# Redesigning a minibinder against UPF0758 protein TM_1557

The target is UPF0758 protein TM_1557 from Thermotoga maritima; the sequence shown may be one domain of it.

Target sequence: MKRDGGRLLPRERMIKAGPESLSVEELVAIVLRTGKKGKHVLELSKDLLERFDGSLIKLSNASLEEIASVEGVGMVKAITLKAALELGKRLHRELERIPEKLDSSVKVYKYCQEMVYLEREIVKVICLDTKLNVIGENTLTVGTSDRSLIHPRDVFRTAIRANASGVIVVHNHPSGDPTPSKEDRLITERLKQAGEILGVSLVDHVIVSRRGYFSFREEGEL

Starting binder, 66 residues: MLTFREYLEKALESPRLTPDNREIFEFLYKRYLENEEKYSSYEDPKKFLSILFIGDPNADFLDEIS

Every structure and every outcome below was computed by a structure prediction model, and none has been checked by experiment.

## Trial 1: Glu23→Asp / Tyr39→Phe

The first incumbent was the starting design. In it, the binder's Glu23, on helix 2, packed against the target's Arg161 and formed a salt bridge with it. Tyr39, on helix 3, hydrogen-bonded through its side chain to the backbone of the target's Ile197. The pair of changes came out far behind in the prediction, and the incumbent stayed. Asp23 kept the salt bridge but lost the packing, while Phe39 only grazed Ile197. A likely contributor is that phenylalanine has no hydroxyl with which to replace tyrosine's hydrogen bond.

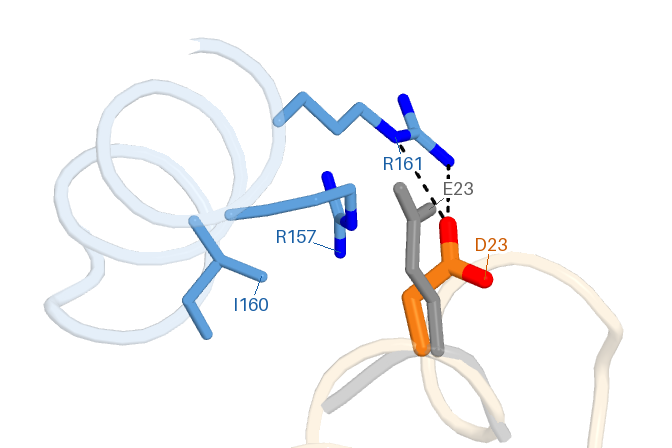
Close-up of Glu23→Asp, with the old side chain in gray, the new one in orange and the target's Arg157, Ile160 and Arg161 in blue. Each close-up shows one of several predicted models, with close polar atoms joined by dashes; the discussion ignores those that don't recur across predictions.

## Trial 2: Asp20→Glu / Ile54→Tyr

Asp20, on helix 2, packed on the target's Arg157 and made a salt bridge with Arg161. Ile54, in a loop, packed on Arg190, and its backbone hydrogen-bonded to His151. Predicted affinity was about level with the incumbent, which was kept. Glu20 still packed on Arg157 and its backbone bonded to that residue, but the salt bridge to Arg161 was gone. Tyr54 made only light contact with the target. Elsewhere, binder Asn21 gained a hydrogen bond to Arg157 while Asp56 lost its salt bridge to Arg153, so gains and losses may roughly have cancelled.

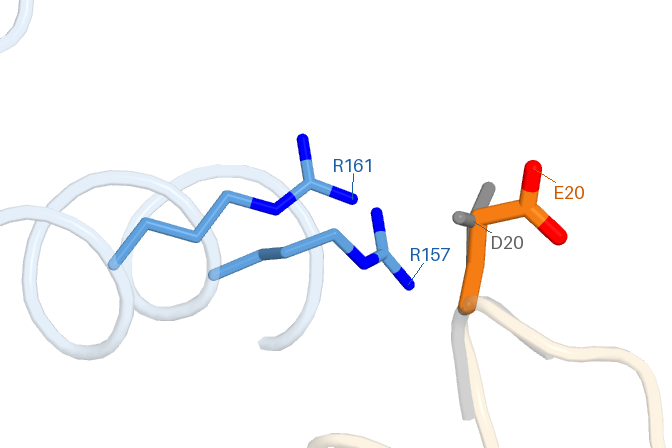
Close-up of Asp20→Glu, with the target's Arg157 and Arg161.

## Trial 3: Ile51→Leu / Leu52→Lys / Asp56→Leu

Ile51 and Leu52 sit on helix 4. Ile51 packed on the target's Arg190 and Gln193; Leu52 packed on Pro152, Phe156 and Leu198, and paired backbone to backbone with Arg153. Asp56, in the following loop, packed on Arg153 and formed a salt bridge with it. Together the three changes were expected to reduce affinity greatly, so the incumbent remained. Leu51 had no lasting contact, Lys52 made only slight contact with Arg190, and Leu56 little more with Arg153. The likeliest problem is lysine's charge, a poor replacement for leucine among nonpolar neighbors, though the other two changes may have contributed.

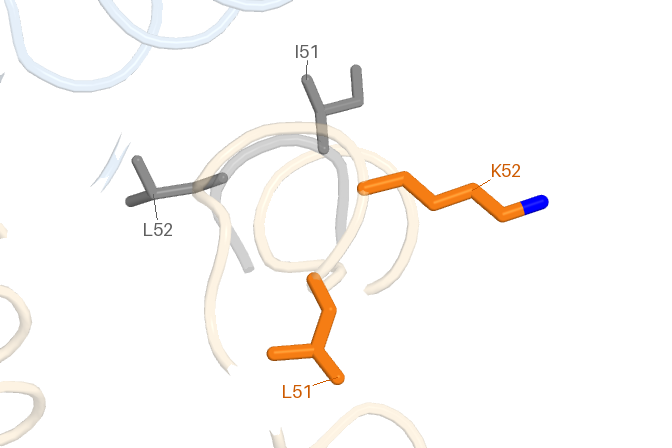
Close-up of Leu52→Lys and Ile51→Leu, with the old binder laid onto the new pose; no target residue is close enough to be drawn.

## Trial 4: Ile51→Tyr / Leu52→Phe

The same two helix 4 positions were changed again, this time both to aromatics, from the same starting contacts: Ile51 on Arg190 and Gln193, Leu52 on Pro152, Phe156 and Leu198 with its backbone pairing to Arg153. Predicted affinity fell sharply against the incumbent, which stayed in place. Tyr51 kept Gln193 but not Arg190. Phe52 touched more of the target than leucine had, adding Arg153 and Ala194, yet the backbone bond from Ile54 to His151 disappeared. The contact list alone does not explain so large a drop; the added bulk of two rings may have disturbed the fit.

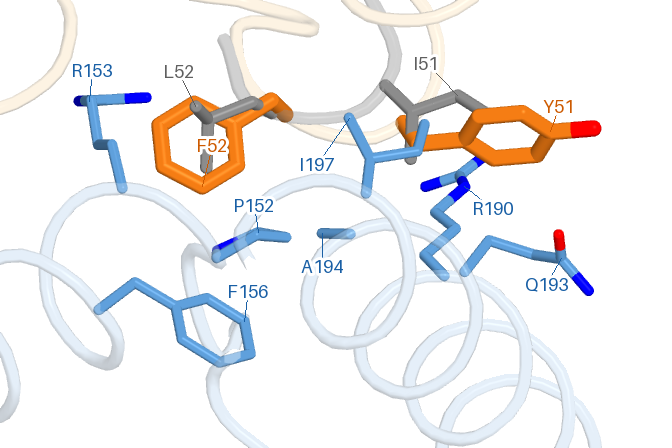
Close-up of Leu52→Phe and Ile51→Tyr, with target residues including Pro152, Phe156, Arg190, Gln193 and Leu198.

## Trial 5: Arg31→Gln / Lys38→Met / Ile51→Met

Arg31, on helix 2, and Lys38, on helix 3, each used the side chain to hydrogen-bond to the target's backbone, at Leu198 and Glu196 respectively. Ile51 packed on Arg190 and Gln193. This combination came out behind in the prediction, and the incumbent held. Gln31 preserved the bond to Leu198, and Met51 even added Ala194 to its contacts. Met38, however, made only faint contact with Glu196 and Ile197. Since methionine cannot supply lysine's hydrogen bond, that loss is a reasonable suspect.

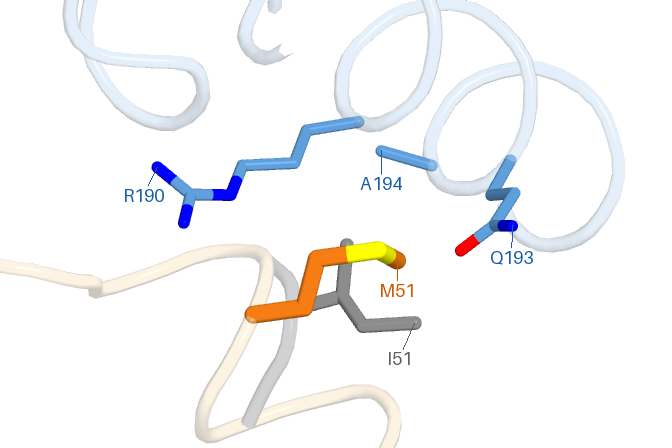
Close-up of Ile51→Met, with the target's Arg190, Gln193 and Ala194.

## Trial 6: Phe27→Lys / Phe53→Leu

Phe27, on helix 2, packed on the target's Ile160, Leu198 and Val200. Phe53, on helix 4, packed on Arg153. The double change was expected to reduce affinity, so the incumbent was retained. The binder shifted in its predicted pose. Lys27 now packed on Arg161, and Leu53 made only light contact with Arg153 and Arg157. Replacing a nonpolar ring with a charged chain probably cost the contact with the target's nonpolar residues, though the shift makes the two changes hard to separate.

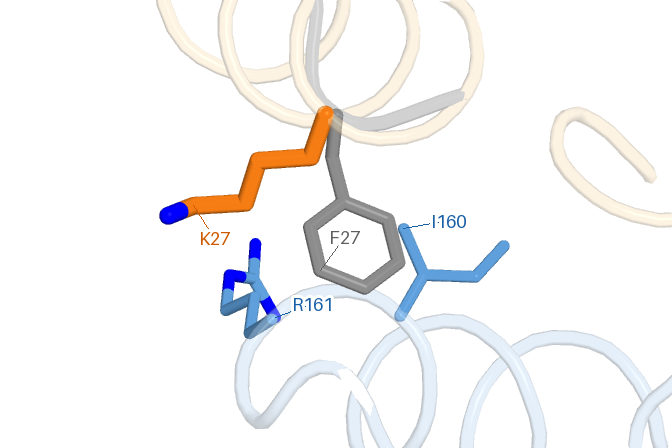
Close-up of Phe27→Lys, with the old binder laid onto the new pose and the target's Ile160 and Arg161 drawn.

## Trial 7: Asp20→Ser / Ile24→Val

In the incumbent, Asp20 packed on Arg157 and held its salt bridge with Arg161, while Ile24, one helical turn along, packed on the target's Arg153 and Ile160. With both replaced, predicted affinity decreased, and the incumbent was not displaced. Ser20 hydrogen-bonded to Arg157 and packed on it, but Val24 made only weak contact with Ile160 and Leu198. Serine carries no charge and so cannot form a salt bridge with arginine, which may account for part of the decline; the smaller valine may account for more.

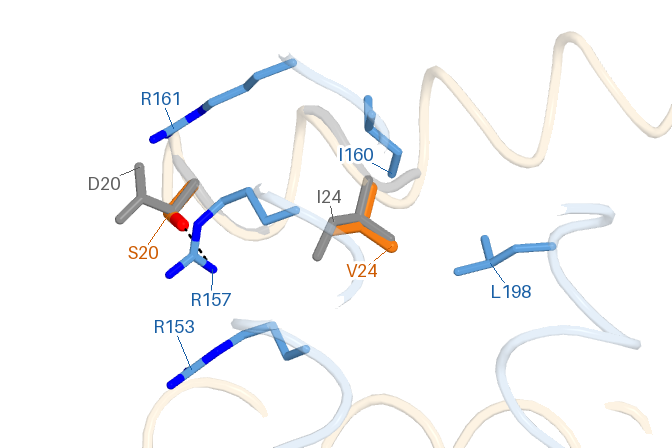
Close-up of Asp20→Ser and Ile24→Val, with the target's Arg153, Arg157, Ile160, Arg161 and Leu198.

## Trial 8: Ile24→Thr / Ile54→Leu / Asp56→Gln

Ile24 packed on Arg153 and Ile160, Ile54 packed on Arg190 with a backbone bond to His151, and Asp56 packed on Arg153 while forming a salt bridge with it. The triple change fell far behind the incumbent in the prediction and was dropped. Thr24 had only passing contacts. Leu54 still packed on Arg190 but lost the bond to His151, and Gln56 packed on Arg153 without the salt bridge. Glutamine is neutral, so losing that charge pairing is one probable cost among several.

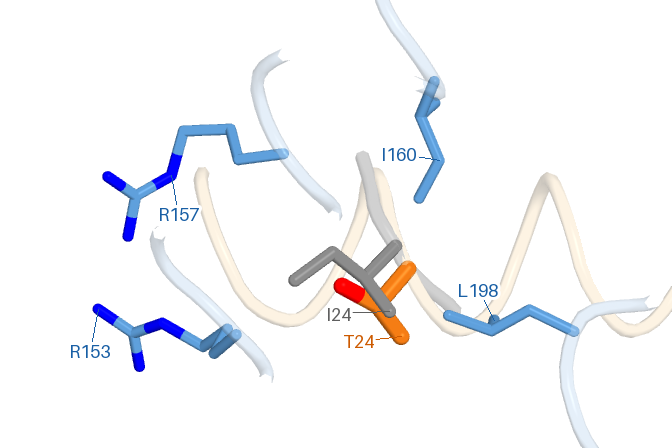
Close-up of Ile24→Thr, with the target's Arg153, Arg157, Ile160 and Leu198.

## Trial 9: Phe27→Arg / Leu28→Met / Ile54→Ser

Phe27 packed on Ile160, Leu198 and Val200, its neighbor Leu28 on Leu198, and Ile54 on Arg190, with the backbone bond to His151. A large loss of affinity was predicted, leaving the incumbent unchanged. Arg27 still packed on Ile160 and Leu198 and bonded to the backbone of Leu198 and Gly199, and Met28 added Ile197. But the hydrogen bonds of binder residues Arg31, Lys38 and Leu52 to the target were lost. Placing a charge where an aromatic ring had met nonpolar residues may have upset this region.

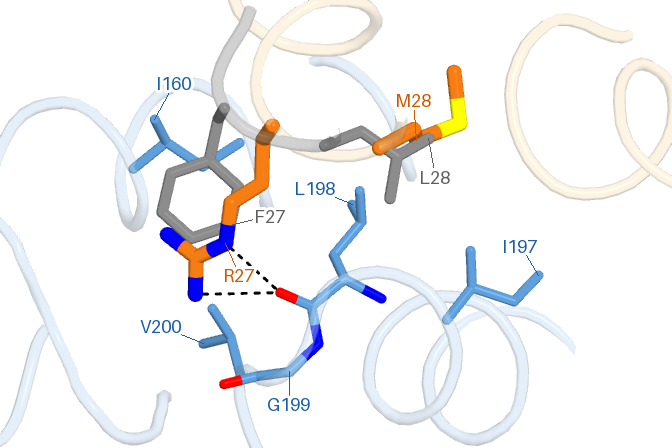
Close-up of Phe27→Arg and Leu28→Met, with the target's Ile160, Ile197, Leu198, Gly199 and Val200.

## Trial 10: Ile24→Pro / Phe48→Met

Ile24 packed on Arg153 and Ile160 from within helix 2. Phe48, on helix 4, packed on the target's Ile197. The pair came out behind the incumbent, which carried on. Met48 still packed on Ile197, whereas Pro24 made only slight contact with Ile160, and Ile51 lost its packing on Gln193. Proline fits poorly inside a helix and offers less nonpolar surface than isoleucine, so position 24 is the likelier source of trouble.

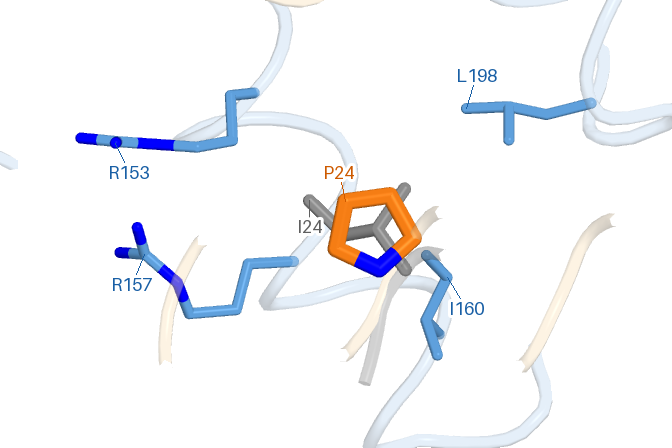
Close-up of Ile24→Pro, with the target's Arg153, Arg157, Ile160 and Leu198.

## Trial 11: Glu23→Leu / Arg31→His / Ile51→Asn

Glu23 packed on Arg161 and made a salt bridge with it, Arg31 hydrogen-bonded to the backbone of Leu198, and Ile51 packed on Arg190 and Gln193. These three changes were expected to reduce affinity strongly, so the incumbent survived. Leu23 packed on Ile160 and Arg161, His31 packed on Leu198 and Gly199 in place of the hydrogen bond, and Asn51 hydrogen-bonded to Gln193. Leucine has no charge to pair with Arg161, a likely part of the loss.

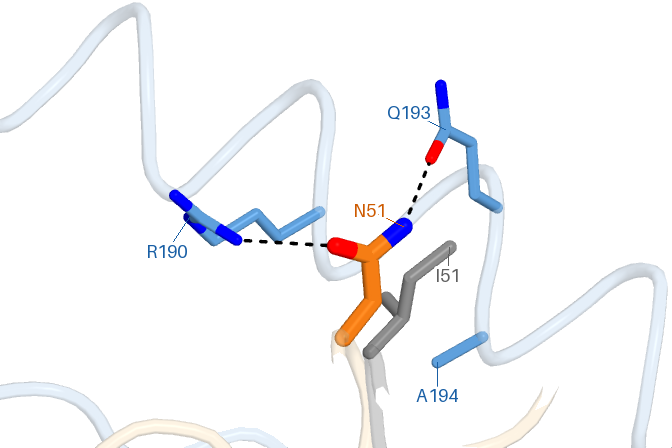
Close-up of Ile51→Asn, with the target's Arg190, Gln193 and Ala194.

## Trial 12: Glu36→Pro / Phe48→His / Asp63→Asn

Neither Glu36, on helix 3, nor Asp63, on helix 5, had lasting contact with the target. Phe48 packed on Ile197. This combination was expected to enhance affinity, and it became the new incumbent. Pro36 and Asn63 remained clear of the target, and His48 made only light contact with Ile197. Binder Tyr42 now packed on Ile197, while Phe53 lost its packing on Arg153. The contacts offer no clear reason for the gain, and the three changes cannot be separated.

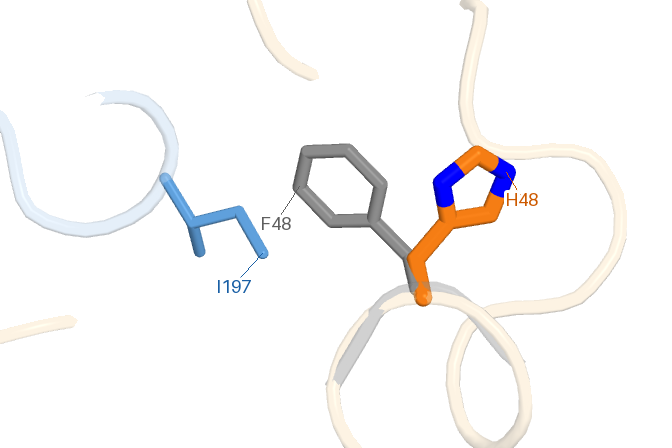
Close-up of Phe48→His, with the target's Ile197.

## Trial 13: Arg31→Val / Leu52→Met / Phe53→Tyr

In the new incumbent, Arg31 hydrogen-bonded to the backbone of Leu198 and Gly199. Leu52 packed on Ala194 and Leu198 and paired backbone to backbone with Arg153, which Phe53 touched only lightly. The three changes left the design far behind in the prediction, and the incumbent stayed. Met52 kept the backbone pairing and Leu198 but not Ala194, and Tyr53 packed on Arg153. Val31 had little contact with Leu198. Valine's nonpolar side chain cannot form arginine's hydrogen bonds, which probably hurt.

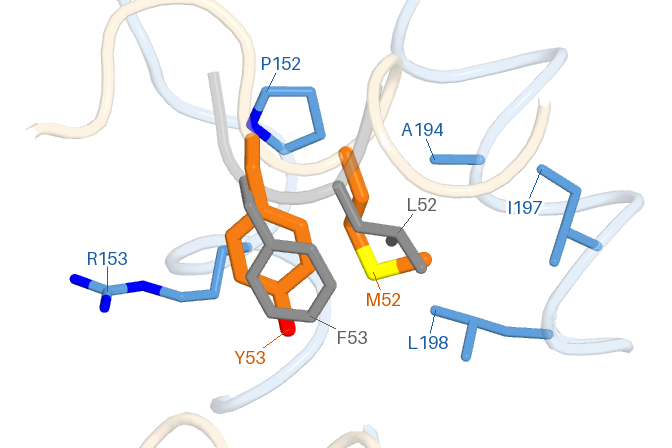
Close-up of Leu52→Met and Phe53→Tyr, with the target's Pro152, Arg153, Ala194, Ile197 and Leu198.

## Trial 14: Ile24→Tyr / Asp56→Tyr

Ile24 now packed on Arg153 alone, and Asp56 packed on that same arginine and formed a salt bridge with it. Predicted affinity decreased greatly, and the incumbent was kept. Both tyrosines made plenty of contacts: Tyr24 packed on Arg153, Phe156, Ile160 and Leu198 and bonded to the backbone of Arg153 and Arg157, while Tyr56 packed on His151 and Arg153 and bonded to Asp154. Even so, the Leu52 backbone pairing was lost, and neutral Tyr56 could not restore the salt bridge, which may be why the extra contacts did not help.

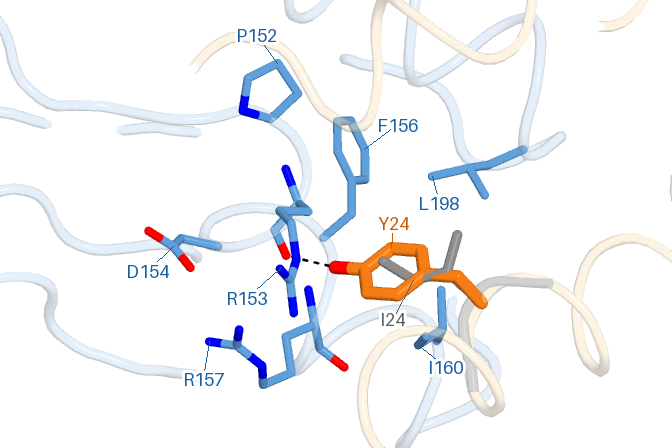
Close-up of Ile24→Tyr, with target residues including Arg153, Phe156, Arg157, Ile160 and Leu198.

## Trial 15: Leu49→Gln / Ile51→Val

Leu49, on helix 4, made slight contact with Ile197, and Ile51 packed on Arg190, Gln193 and Ala194. The result was far behind the incumbent, which remained. The model could not place this variant on the target with any confidence, so its contacts cannot be read and the cause stays open.

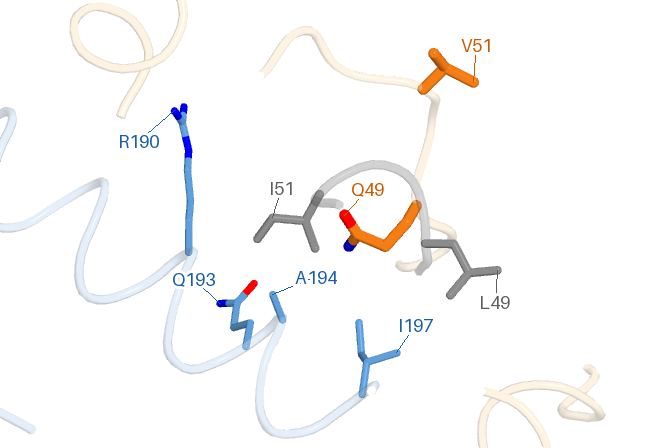
Close-up of Ile51→Val and Leu49→Gln, with the variant laid onto the earlier design's pose and the target's Arg190, Gln193, Ala194 and Ile197 drawn.

## Trial 16: Asn21→Gln / Phe53→Tyr / Ile54→Pro

Asn21, on helix 2, and Phe53 both touched Arg153 lightly. Ile54 packed on Arg190, with its backbone bonded to His151. Together the changes were expected to lower affinity, and the incumbent went forward. Gln21 had no lasting contact, Tyr53 packed on Arg153, and Pro54 packed on Pro152 and Arg190 but lost the bond to His151. Leu52 also gave up its packing on Ala194 and Leu198, a loss of nonpolar contact that may explain some of the decline.

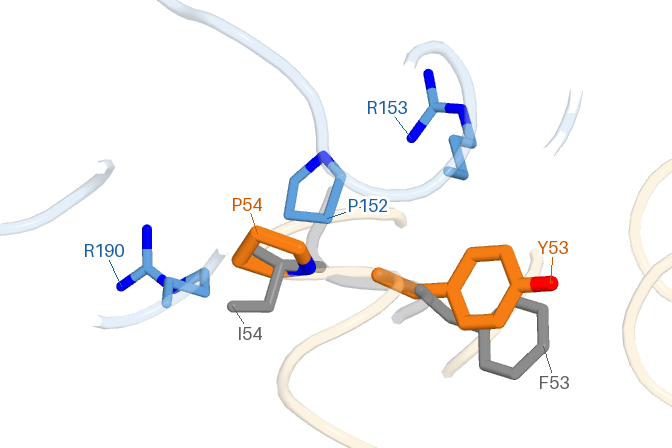
Close-up of Ile54→Pro and Phe53→Tyr, with the target's Pro152, Arg153 and Arg190.

## Trial 17: Asn21→Gln / Phe25→Leu

Asn21 had only light contact with Arg153, and Phe25, also on helix 2, had no lasting contact at all. The pair came out ahead in the prediction and became the new incumbent. Neither new residue held the target directly. Instead, Asp20 gained a salt bridge with Arg157, and His48 and Ile51 now packed on Ile197, though Ile51 gave up Arg190. Any benefit was therefore probably indirect, and the contacts do not show which change brought it.

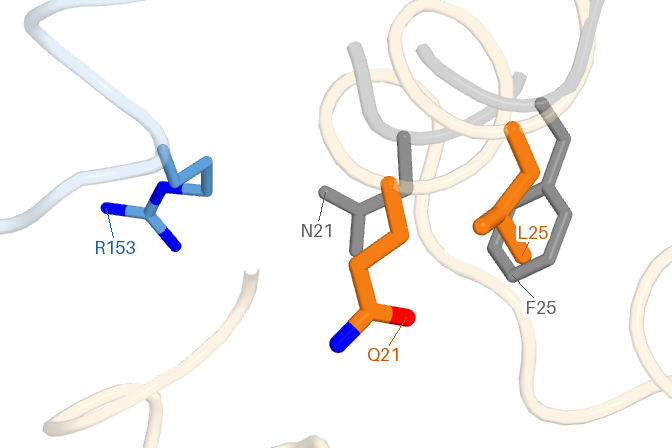
Close-up of Asn21→Gln and Phe25→Leu, with the target's Arg153.

## Trial 18: Leu28→Phe / Phe53→Tyr

Leu28 packed on Ile197 and Leu198, and Phe53 packed on Arg153. With both changed, the design dropped far behind in the prediction, and the incumbent stood. Phe28 kept both of leucine's contacts, but Tyr53 lost its hold on the target and His48 no longer packed on Ile197. The larger ring at 28 may have crowded its surroundings.

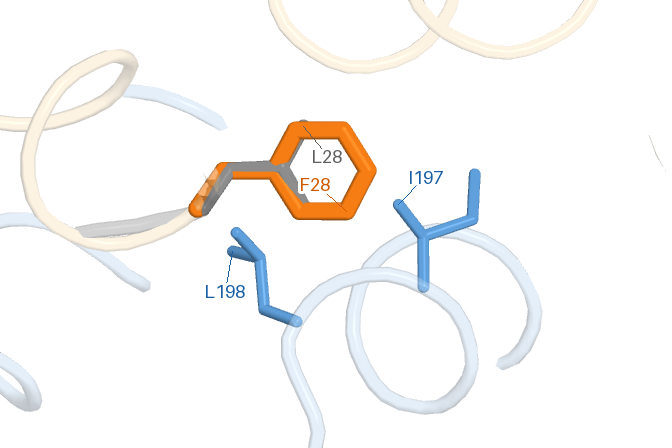
Close-up of Leu28→Phe, with the target's Ile197 and Leu198.

## The final design

The best design overall was the incumbent from trial 17, predicted to bind far better than the start. It carries Asn21→Gln, Phe25→Leu, Glu36→Pro, Phe48→His and Asp63→Asn.

Final binder: MLTFREYLEKALESPRLTPDQREILEFLYKRYLENPEKYSSYEDPKKHLSILFIGDPNADFLNEIS

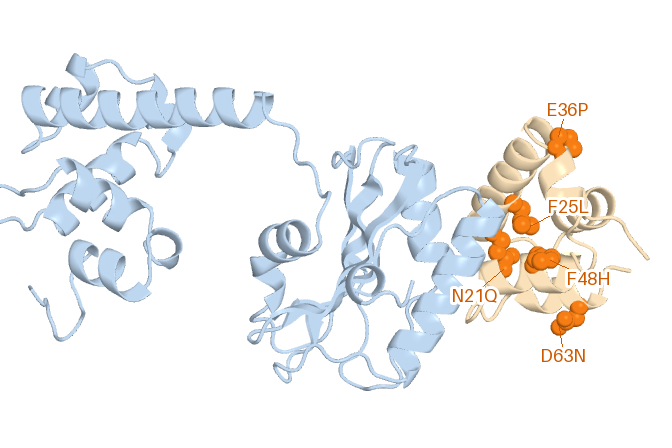
The whole final complex, with the target in pale blue, the binder in pale orange and the side chains that differ from the start as orange spheres.

## What this target wants from a binder

No change was tried alone, so these lessons are what the predictions favor, not proven rules for single residues.

Helix 2 of the binder carries much of the interface. The target's Arg157 and Arg161 favor acids at 20 and 23: Asp20→Glu came out level alongside another change, while uncharged replacements at either position appeared only in losing sets. Even Glu23→Asp did, so length may matter too. Ile24, Phe27 and Leu28 face a largely nonpolar surface that includes Ile160, Ile197 and Leu198. Nonpolar side chains of the original size are favored there, and charge at 27 or proline at 24 is best avoided.

The target's exposed backbone at 196 to 198 suits side chains that can hydrogen-bond: Arg31, Lys38 and Tyr39. Keeping the bond was not enough to rescue the set containing Arg31→Gln, however.

On helix 4, Ile51 and Leu52 are best left alone. Larger, smaller and polar replacements all appeared in losing sets, even when contacts were kept or added. Phe53 also looks best kept, since tyrosine there never featured in a gain. Position 48 is more tolerant, with histidine part of a winning set. In the loop, Asp56 suits the target's Arg153, and every neutral replacement came in a set that fell far behind. Ile54 is less clear, as tyrosine was part of a level result.

Finally, both gains included changes at positions with little or no target contact: 21, 25, 36 and 63. The predictions favor keeping the core contacts and looking for improvement around them, while a longer contact list by itself is a poor guide.